Interviewer: What surface does this 88-residue minibinder cover on Cofilin-1-B?

The target sequence is: MASGVMVSDDVVKVFNDMKVRHQLSPEEAKKRKKAVIFCLSDDKKTIILEPGKEILQGDVGCNVEDPYKTFVKMLPRNDCRYALYDALYETKETKKEDLVFVFWAPEEASLKSKMIYASSKDAIRKRFTGIKHEWQTNTYDDINDPCNLADKLGGNTVVSLEGKSLRS

The starting binder is: GEEEEKKRAKELEKIFSLFYNYLVNPGSREDFLKEEVLKKVEKRLKKIGRKWSKKVRRVVIKSLLGELGDNDIEVLDEAAELVKKANQ

Computed backbone of the complex, before any changes:
């Protein structure tokens, strides 16, 4: 057994479920995650799903008007987190949907938390086979600006995010 | 004394902050292993005493390998408590 932080089976399952774009029943499609947050277990040995910190695809457009802002509001001011966000965006030529792996490491987080999460990042990222976008962000000013997410997805080729135009 | 303990805590904070910056930046792990950067780290390690230097070196190595264990987390907890006390 390798020493170091383990990744719970639930985290891997959620990633694989979010990655799949196969035909889903209407009920399955509503339950698919739009966003999830991960944290360390209390004993710091395992990366787990943070309870109550998710957005379902079925919630978007109903009780969640702005899923990106809602996702950002779930991030704690003074602690680190990992997250997956399923970004819906447009380029000039096409609509796209891609998973973004987010490492939230706010300046107000303790050095201990930053060290543990930074050193554990590769353990979780390795389980996310095929993920195309990683984003480390340190301030609410940075993550609140949807143009910064657009830059990670495709730079100046991205014209809208979550149905909202970014550039004229 | 109390002044020596505060100085050690400040040096620990500087060492871990420097190392954190190398951990999170793409390509910076290789830069951290360059002899120039290692000399800076070694100079600061001398200021915290032999016992703490040994603990910190282990944490740094385990962090770079992604292999932090219970003992390494305990070192981070101990360092965090020293820094917290020094800032009171």
């Amino acid at each position: 057994m390798a020493s170091g932080v383990m990744v719970s089976d639930d985290v891997v399952k959620v990633f694989n479920d979010m990655k799949v774009r196969h035909q889903l029943s209407p009920e399955e499609a509503k339950k698919r995650k739009k966003a999830v947050i991960f944290c360390l277990s209390d004993d710091k040995k395992t990366i787990i799903l943070e309870p109550g910190k998710e957005i379902l695809q079925g919630d978007v457009g109903c009780n969640v008007e702005d899923p990106y802002k809602t996702f950002v509001k779930m991030l704690p001011r003074n602690d680190c987190r990992y997250a997956l966000y399923d970004a819906l965006y447009e380029t000039k030529e096409t609509k796209k949907e891609d998973l973004v792996f987010v490492f939230w490491a706010p300046e107000e987080a303790s050095l201990k938390s930053k060290m543990i999460y930074a050193s554990s990042k590769d353990a979780i990222r390795k389980r996310f086979t095929g993920i195309k976008h990683e984003w480390q962000t340190n301030t609410y000013d940075d993550i609140n600006d949807p143009c910064n997410l657009a830059d990670k997805l495709g730079g100046n080729t991205v014209v809208s995010l979550e149905g909202k135009s970014l550039r004229s | 004394g109390e002044e020596e303990e505060k100085k050690r805590a400040k040096e620990l904070e500087k060492i871990f902050s420097l190392f954190y910056n190398y951990l999170v930046n793409p390509g910076s792990r290789e830069d951290f292993l360059k002899e120039e950067v290692l000399k800076k780290v070694e100079k600061r390690l001398k200021k915290i005493g032999r016992k703490w230097s040994k603990k910190v070196r282990r944490v740094v190595i385990k962090s770079l390998l992604g292999e932090l264990g219970d003992n390494d987390i305990e070192v981070l907890d101990e360092a965090a408590e020293l820094v917290k006390k020094a800032n009171q």

Designer: Mainly a helical stretch, where the target's Leu111, Met115, Ile116 and Ala118 form a nonpolar patch bordered by lysines, along with neighboring strands and loops. All structures and binding changes here are computed predictions, not experimental observations. Each mutant is compared with the parent sequence, meaning the best design so far.

Interviewer: How does p.Phe16Trp/p.Tyr20Glu, in the binder's first helix, fare?

Designer: It is predicted to weaken binding. In the parent, Phe16 rests against target Leu111 and Met115, and Tyr20 against Lys114 and Ala118. The mutant cannot be placed reliably. Tryptophan may crowd the patch, or glutamate may be a poor replacement for an aromatic ring, but their effects cannot be separated.

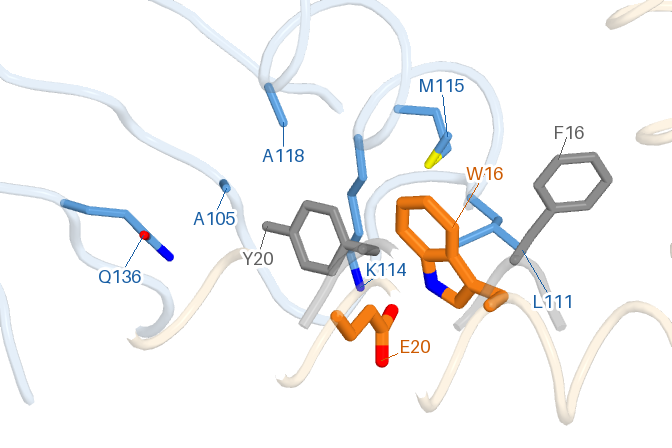
Substitutions p.Phe16Trp/p.Tyr20Glu are overlaid on the parent pose, with old side chains gray, new ones orange, and target residues, including Leu111, Met115 and Ala118, blue. The close-ups each come from a single predicted structure, whose polar contacts are dashed; the text follows the consensus of the predictions, so the two can differ.

Interviewer: What about p.Glu67Arg/p.Asp77Asn?

Designer: That pair is computed to be unfavorable. The binder's loop residue Glu67 only grazes target Ser3 and Gly4, while Asp77, in helix 4, forms a salt bridge with target Lys112. No dependable binding arrangement emerges afterward. Both substitutions make the binder more positive, which may suit this lysine-rich surface poorly.

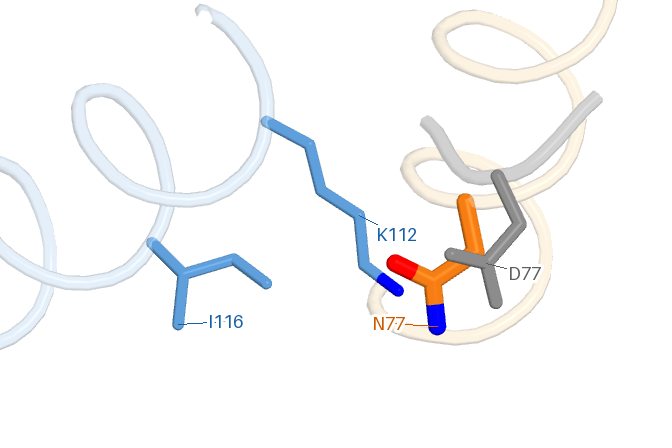
The p.Asp77Asn substitution is laid onto the parent pose beside target Lys112 and Ile116.

Interviewer: And p.Gly66Gln, in the same binder loop as Glu67?

Designer: It is predicted to diminish binding. Gly66 lightly brushes target Ser3, Gly4 and Ser119, and the glutamine's contacts are uncertain. The loop may need glycine's small size or unusual backbone freedom.

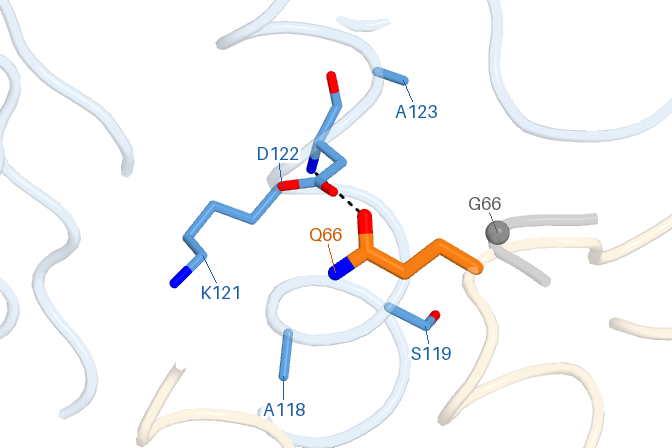
The p.Gly66Gln substitution appears with target Ser119, Lys121 and Asp122.

Interviewer: What does p.Phe16Leu do?

Designer: It is predicted to be tolerated, with no clear gain, so the parent stays. Leucine keeps the contact with target Leu111 but loses Met115, while binder Asp70 gains packing against target Lys45. A smaller hydrophobic side chain appears sufficient here.

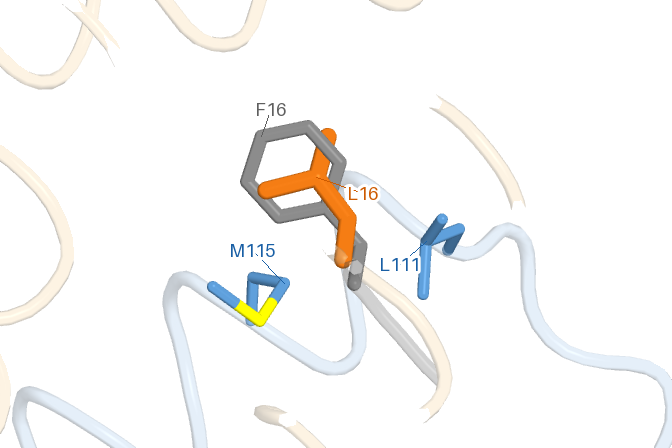
The p.Phe16Leu substitution is shown with target Leu111 and Met115.

Interviewer: How about p.Leu23Asn, further along helix 1?

Designer: This substitution is predicted to be damaging. Leu23 nestles against target Met115, Ala118 and Ser119, whereas the mutant has no trustworthy placement. Asparagine is similar in size, but its amide is probably costly to bury there.

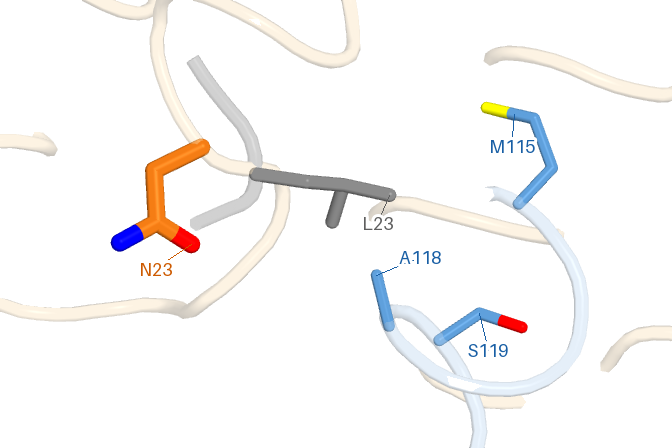
The p.Leu23Asn substitution is overlaid on the parent pose near target Met115, Ala118 and Ser119.

Interviewer: And p.Leu23Phe at the same position?

Designer: It too is predicted to weaken binding, and its contacts cannot be assigned with confidence. Phenylalanine is hydrophobic like leucine, so the result suggests that shape also matters at this spot.

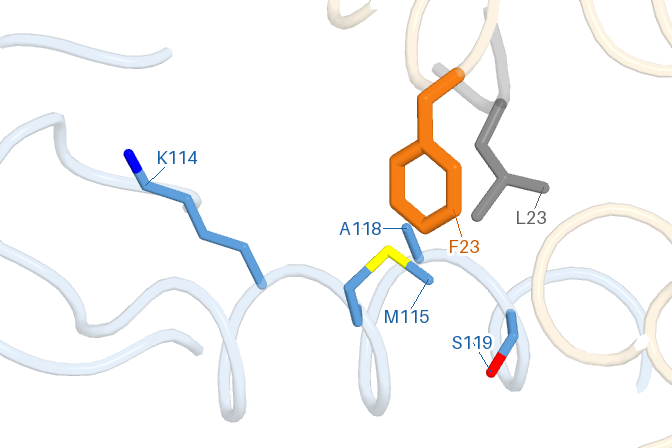
The p.Leu23Phe substitution is laid onto the parent pose beside target Met115, Ala118 and Ser119.

Interviewer: What happens with p.Ile73Leu/p.Val83Ile, both in helix 4?

Designer: This mutant is predicted to boost binding greatly and becomes the parent sequence. Where Ile73 meets only target Ile116, Leu73 also reaches Lys44 and Lys112. Elsewhere, binder Tyr20 gains target Met115, binder Leu76 gains target Leu111, and binder Val24 makes a backbone hydrogen bond to target Lys121. Binder Asp70 loses its salt bridge to target Lys45.

Leucine branches farther from the backbone, which may help it reach the nonpolar stems of the lysines. Position 83 has no stable target contact before or after, but it could act through the fold, so the credit belongs to the pair.

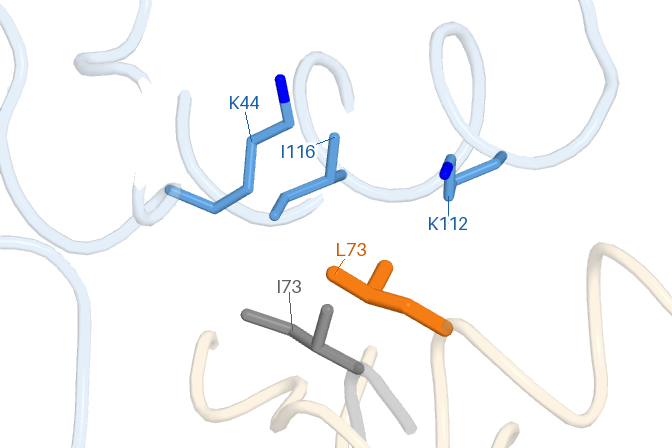
The p.Ile73Leu substitution is drawn with target Lys44, Lys112 and Ile116.

Interviewer: How does p.Tyr20Asp/p.Val24Asp compare with that parent?

Designer: It is computed to be highly unfavorable. Tyr20 covers target Lys114, Met115 and Ala118, and Val24 lies against Phe103 and Gln136 in the target's strands. With two aspartates, the binder finds no convincing position. Losing nonpolar surface while stripping water from carboxylates is a likely cost.

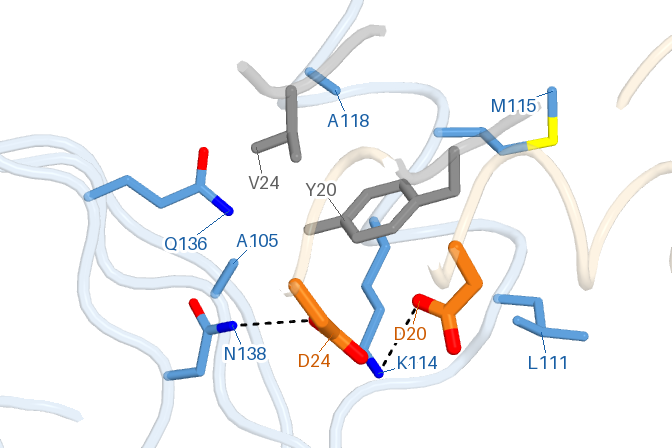
Substitutions p.Tyr20Asp/p.Val24Asp appear with target Lys114, Met115, Ala118 and Gln136.

Interviewer: What about p.Gly66Leu?

Designer: It is predicted to diminish binding sharply. In this parent, Gly66 skims target Gly4, Val5 and Ser119, and the mutant's placement is unresolved. Since both glutamine and leucine fare poorly, space or backbone geometry seems a better explanation than polarity.

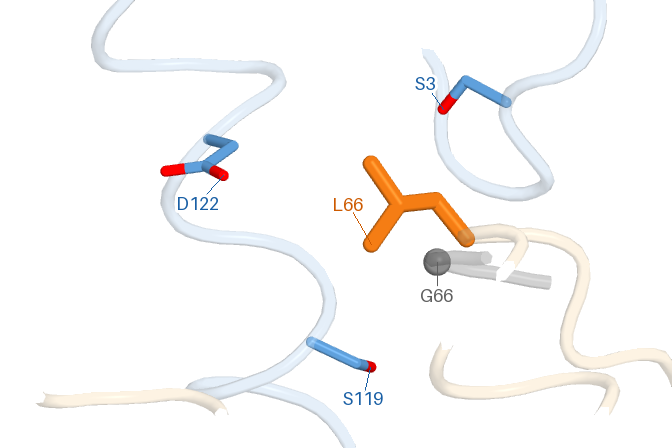
The p.Gly66Leu substitution is shown near target Ser3, Ser119 and Asp122.

Interviewer: And p.Leu76Arg, in helix 4?

Designer: That is predicted to be severely damaging. Leu76 sits among target Leu111, Lys112 and Met115, and no reliable complex emerges with arginine. It would presumably push a long, positive side chain into a hydrophobic contact beside a lysine.

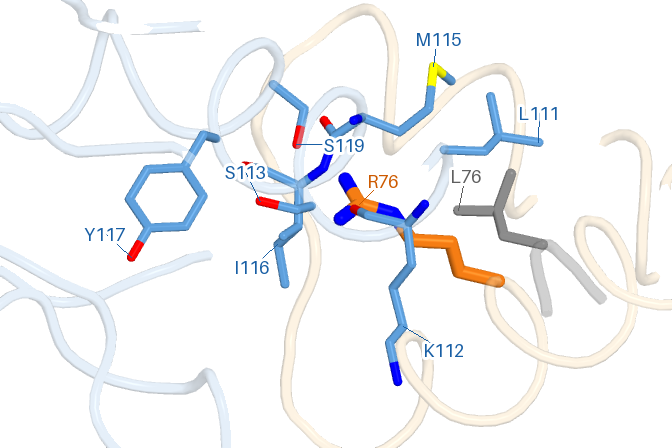
The p.Leu76Arg substitution is overlaid on the parent pose with target Leu111, Lys112, Met115 and Ile116.

Interviewer: How does p.Leu23Phe behave in the current parent?

Designer: Here it is predicted to weaken binding greatly. Phe23 retains target Ala118 and Ser119 but loses Met115, and binder Tyr20 loses that methionine too. The rigid ring may disturb how this part of helix 1 settles onto the target.

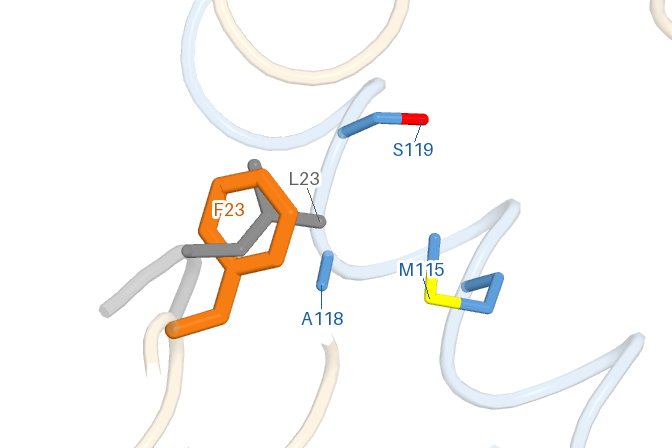
The p.Leu23Phe substitution appears beside target Met115, Ala118 and Ser119.

Interviewer: What does p.Ala80Gly do in helix 4?

Designer: It is predicted to be advantageous and is carried forward. Alanine and glycine alike make only glancing contact with target Leu111, but Ser63, in the binder's third helix, gains a backbone hydrogen bond to target Ser119. Glycine usually destabilizes helices, and the local contacts do not explain the gain. Removing the methyl group may let the binder settle differently.

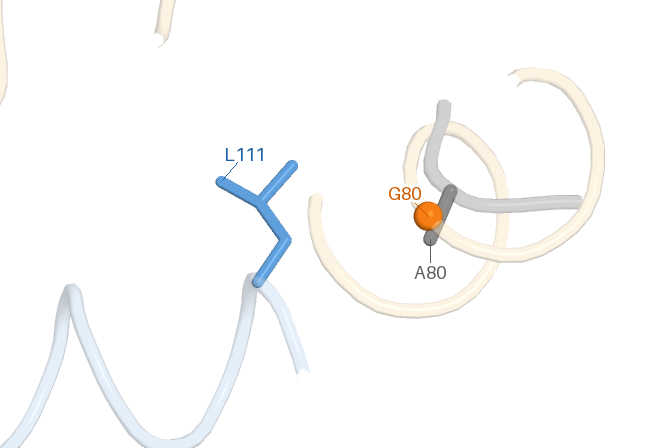
The p.Ala80Gly substitution is drawn with target Leu111.

Interviewer: How about p.Asp77Gln?

Designer: It is computed to be roughly neutral, and the parent stays. Aspartate's packing and salt bridge with target Lys112 give way to a hydrogen bond with the same lysine. A neutral polar partner can apparently serve here.

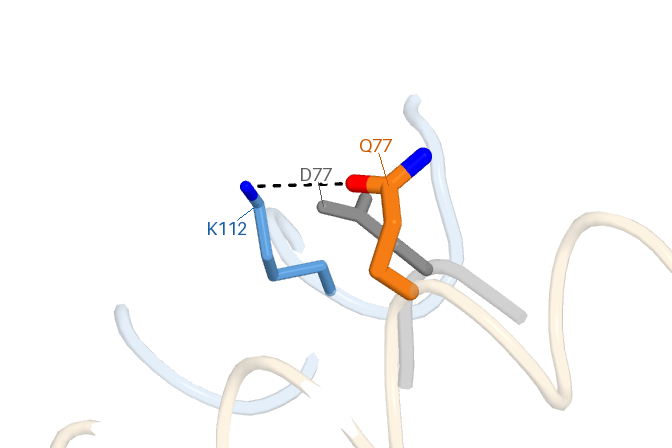
The p.Asp77Gln substitution is shown with target Lys112.

Interviewer: And p.Val24Leu/p.Asp77Glu?

Designer: The pair is predicted to be tolerated, about level with the parent, and is not kept. Leu24 retains target Gln136 and picks up Phe103, which Val24 does not contact in this parent, but loses the backbone hydrogen bond to Lys121. Glu77 keeps the salt bridge to target Lys112 without the packing, and binder Ser63 loses its bond to target Ser119. These gains and losses may cancel.

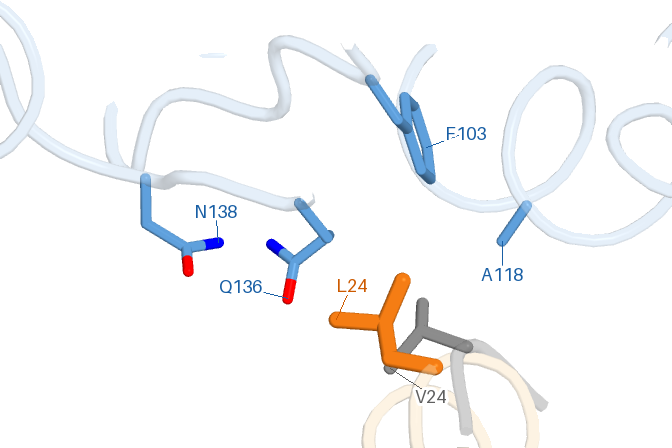
The p.Val24Leu substitution appears with target Phe103, Ala118, Gln136 and Asn138.

Interviewer: What happens with p.Phe19Val, in helix 1?

Designer: It is predicted to strengthen binding and joins the parent sequence. Valine touches target Met115, as phenylalanine does. Binder Val24 regains target Phe103, while binder Leu23 loses target Met115 and binder Glu67 loses target Ser3. A smaller side chain may let the helix shift toward the target's strands, though this mixed exchange does not clearly explain the gain.

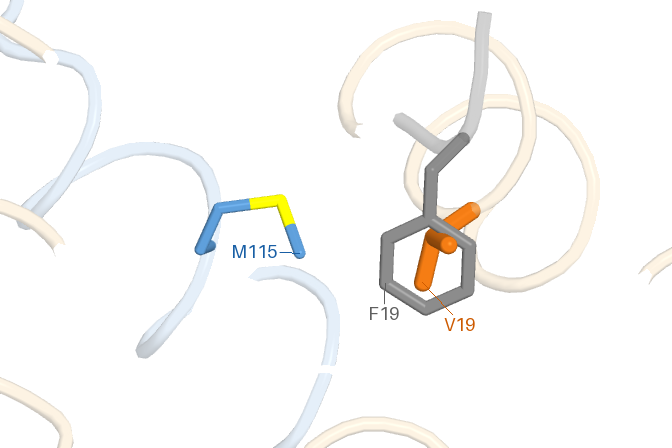
The p.Phe19Val substitution is drawn beside target Met115.

Interviewer: Which design comes out best overall?

Designer: The one carrying p.Phe19Val/p.Ile73Leu/p.Ala80Gly/p.Val83Ile, a combination predicted to boost binding greatly over the start, with a confidently modelled interface.

Its sequence is: GEEEEKKRAKELEKIFSLVYNYLVNPGSREDFLKEEVLKKVEKRLKKIGRKWSKKVRRVVIKSLLGELGDNDLEVLDEAGELIKKANQ

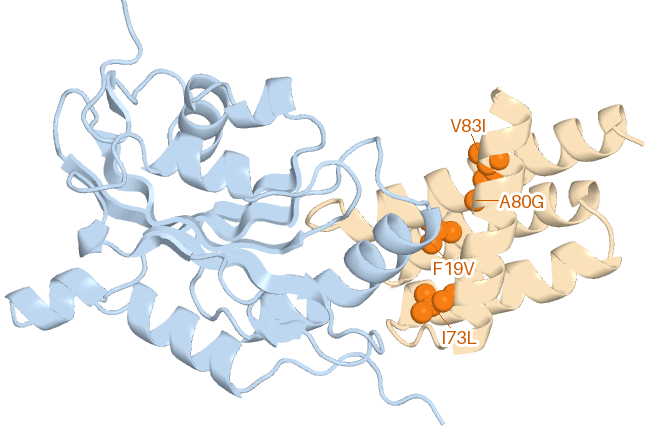
The whole final complex shows the target in pale blue and the binder in pale orange, with side chains that differ from the start as orange spheres.

Interviewer: So what does this target want from a binder?

Designer: The predictions favor well-fitted hydrophobic side chains from two binder helices around target Leu111, Met115, Ile116 and Ala118. In helix 1, that means phenylalanine or leucine at 16, valine over phenylalanine at 19, and leucine at 23. Tyr20 lies across the target helix and, in the final model, hydrogen bonds to target Gln136, while an aliphatic residue at 24 covers the strands.

In helix 4, they favor Leu73, assessed only together with Ile83, along with Leu76 and Gly80. Position 77 suits a partner for target Lys112, whether aspartate, glutamine or, judging from a paired substitution, glutamate.

They argue against replacing binder Gly66 with a large residue, putting asparagine or phenylalanine at 23, and placing arginine at 76. Acidic residues at 20 and 24, and a positive shift at 67 and 77, also look unfavorable, though that evidence comes only from double mutants.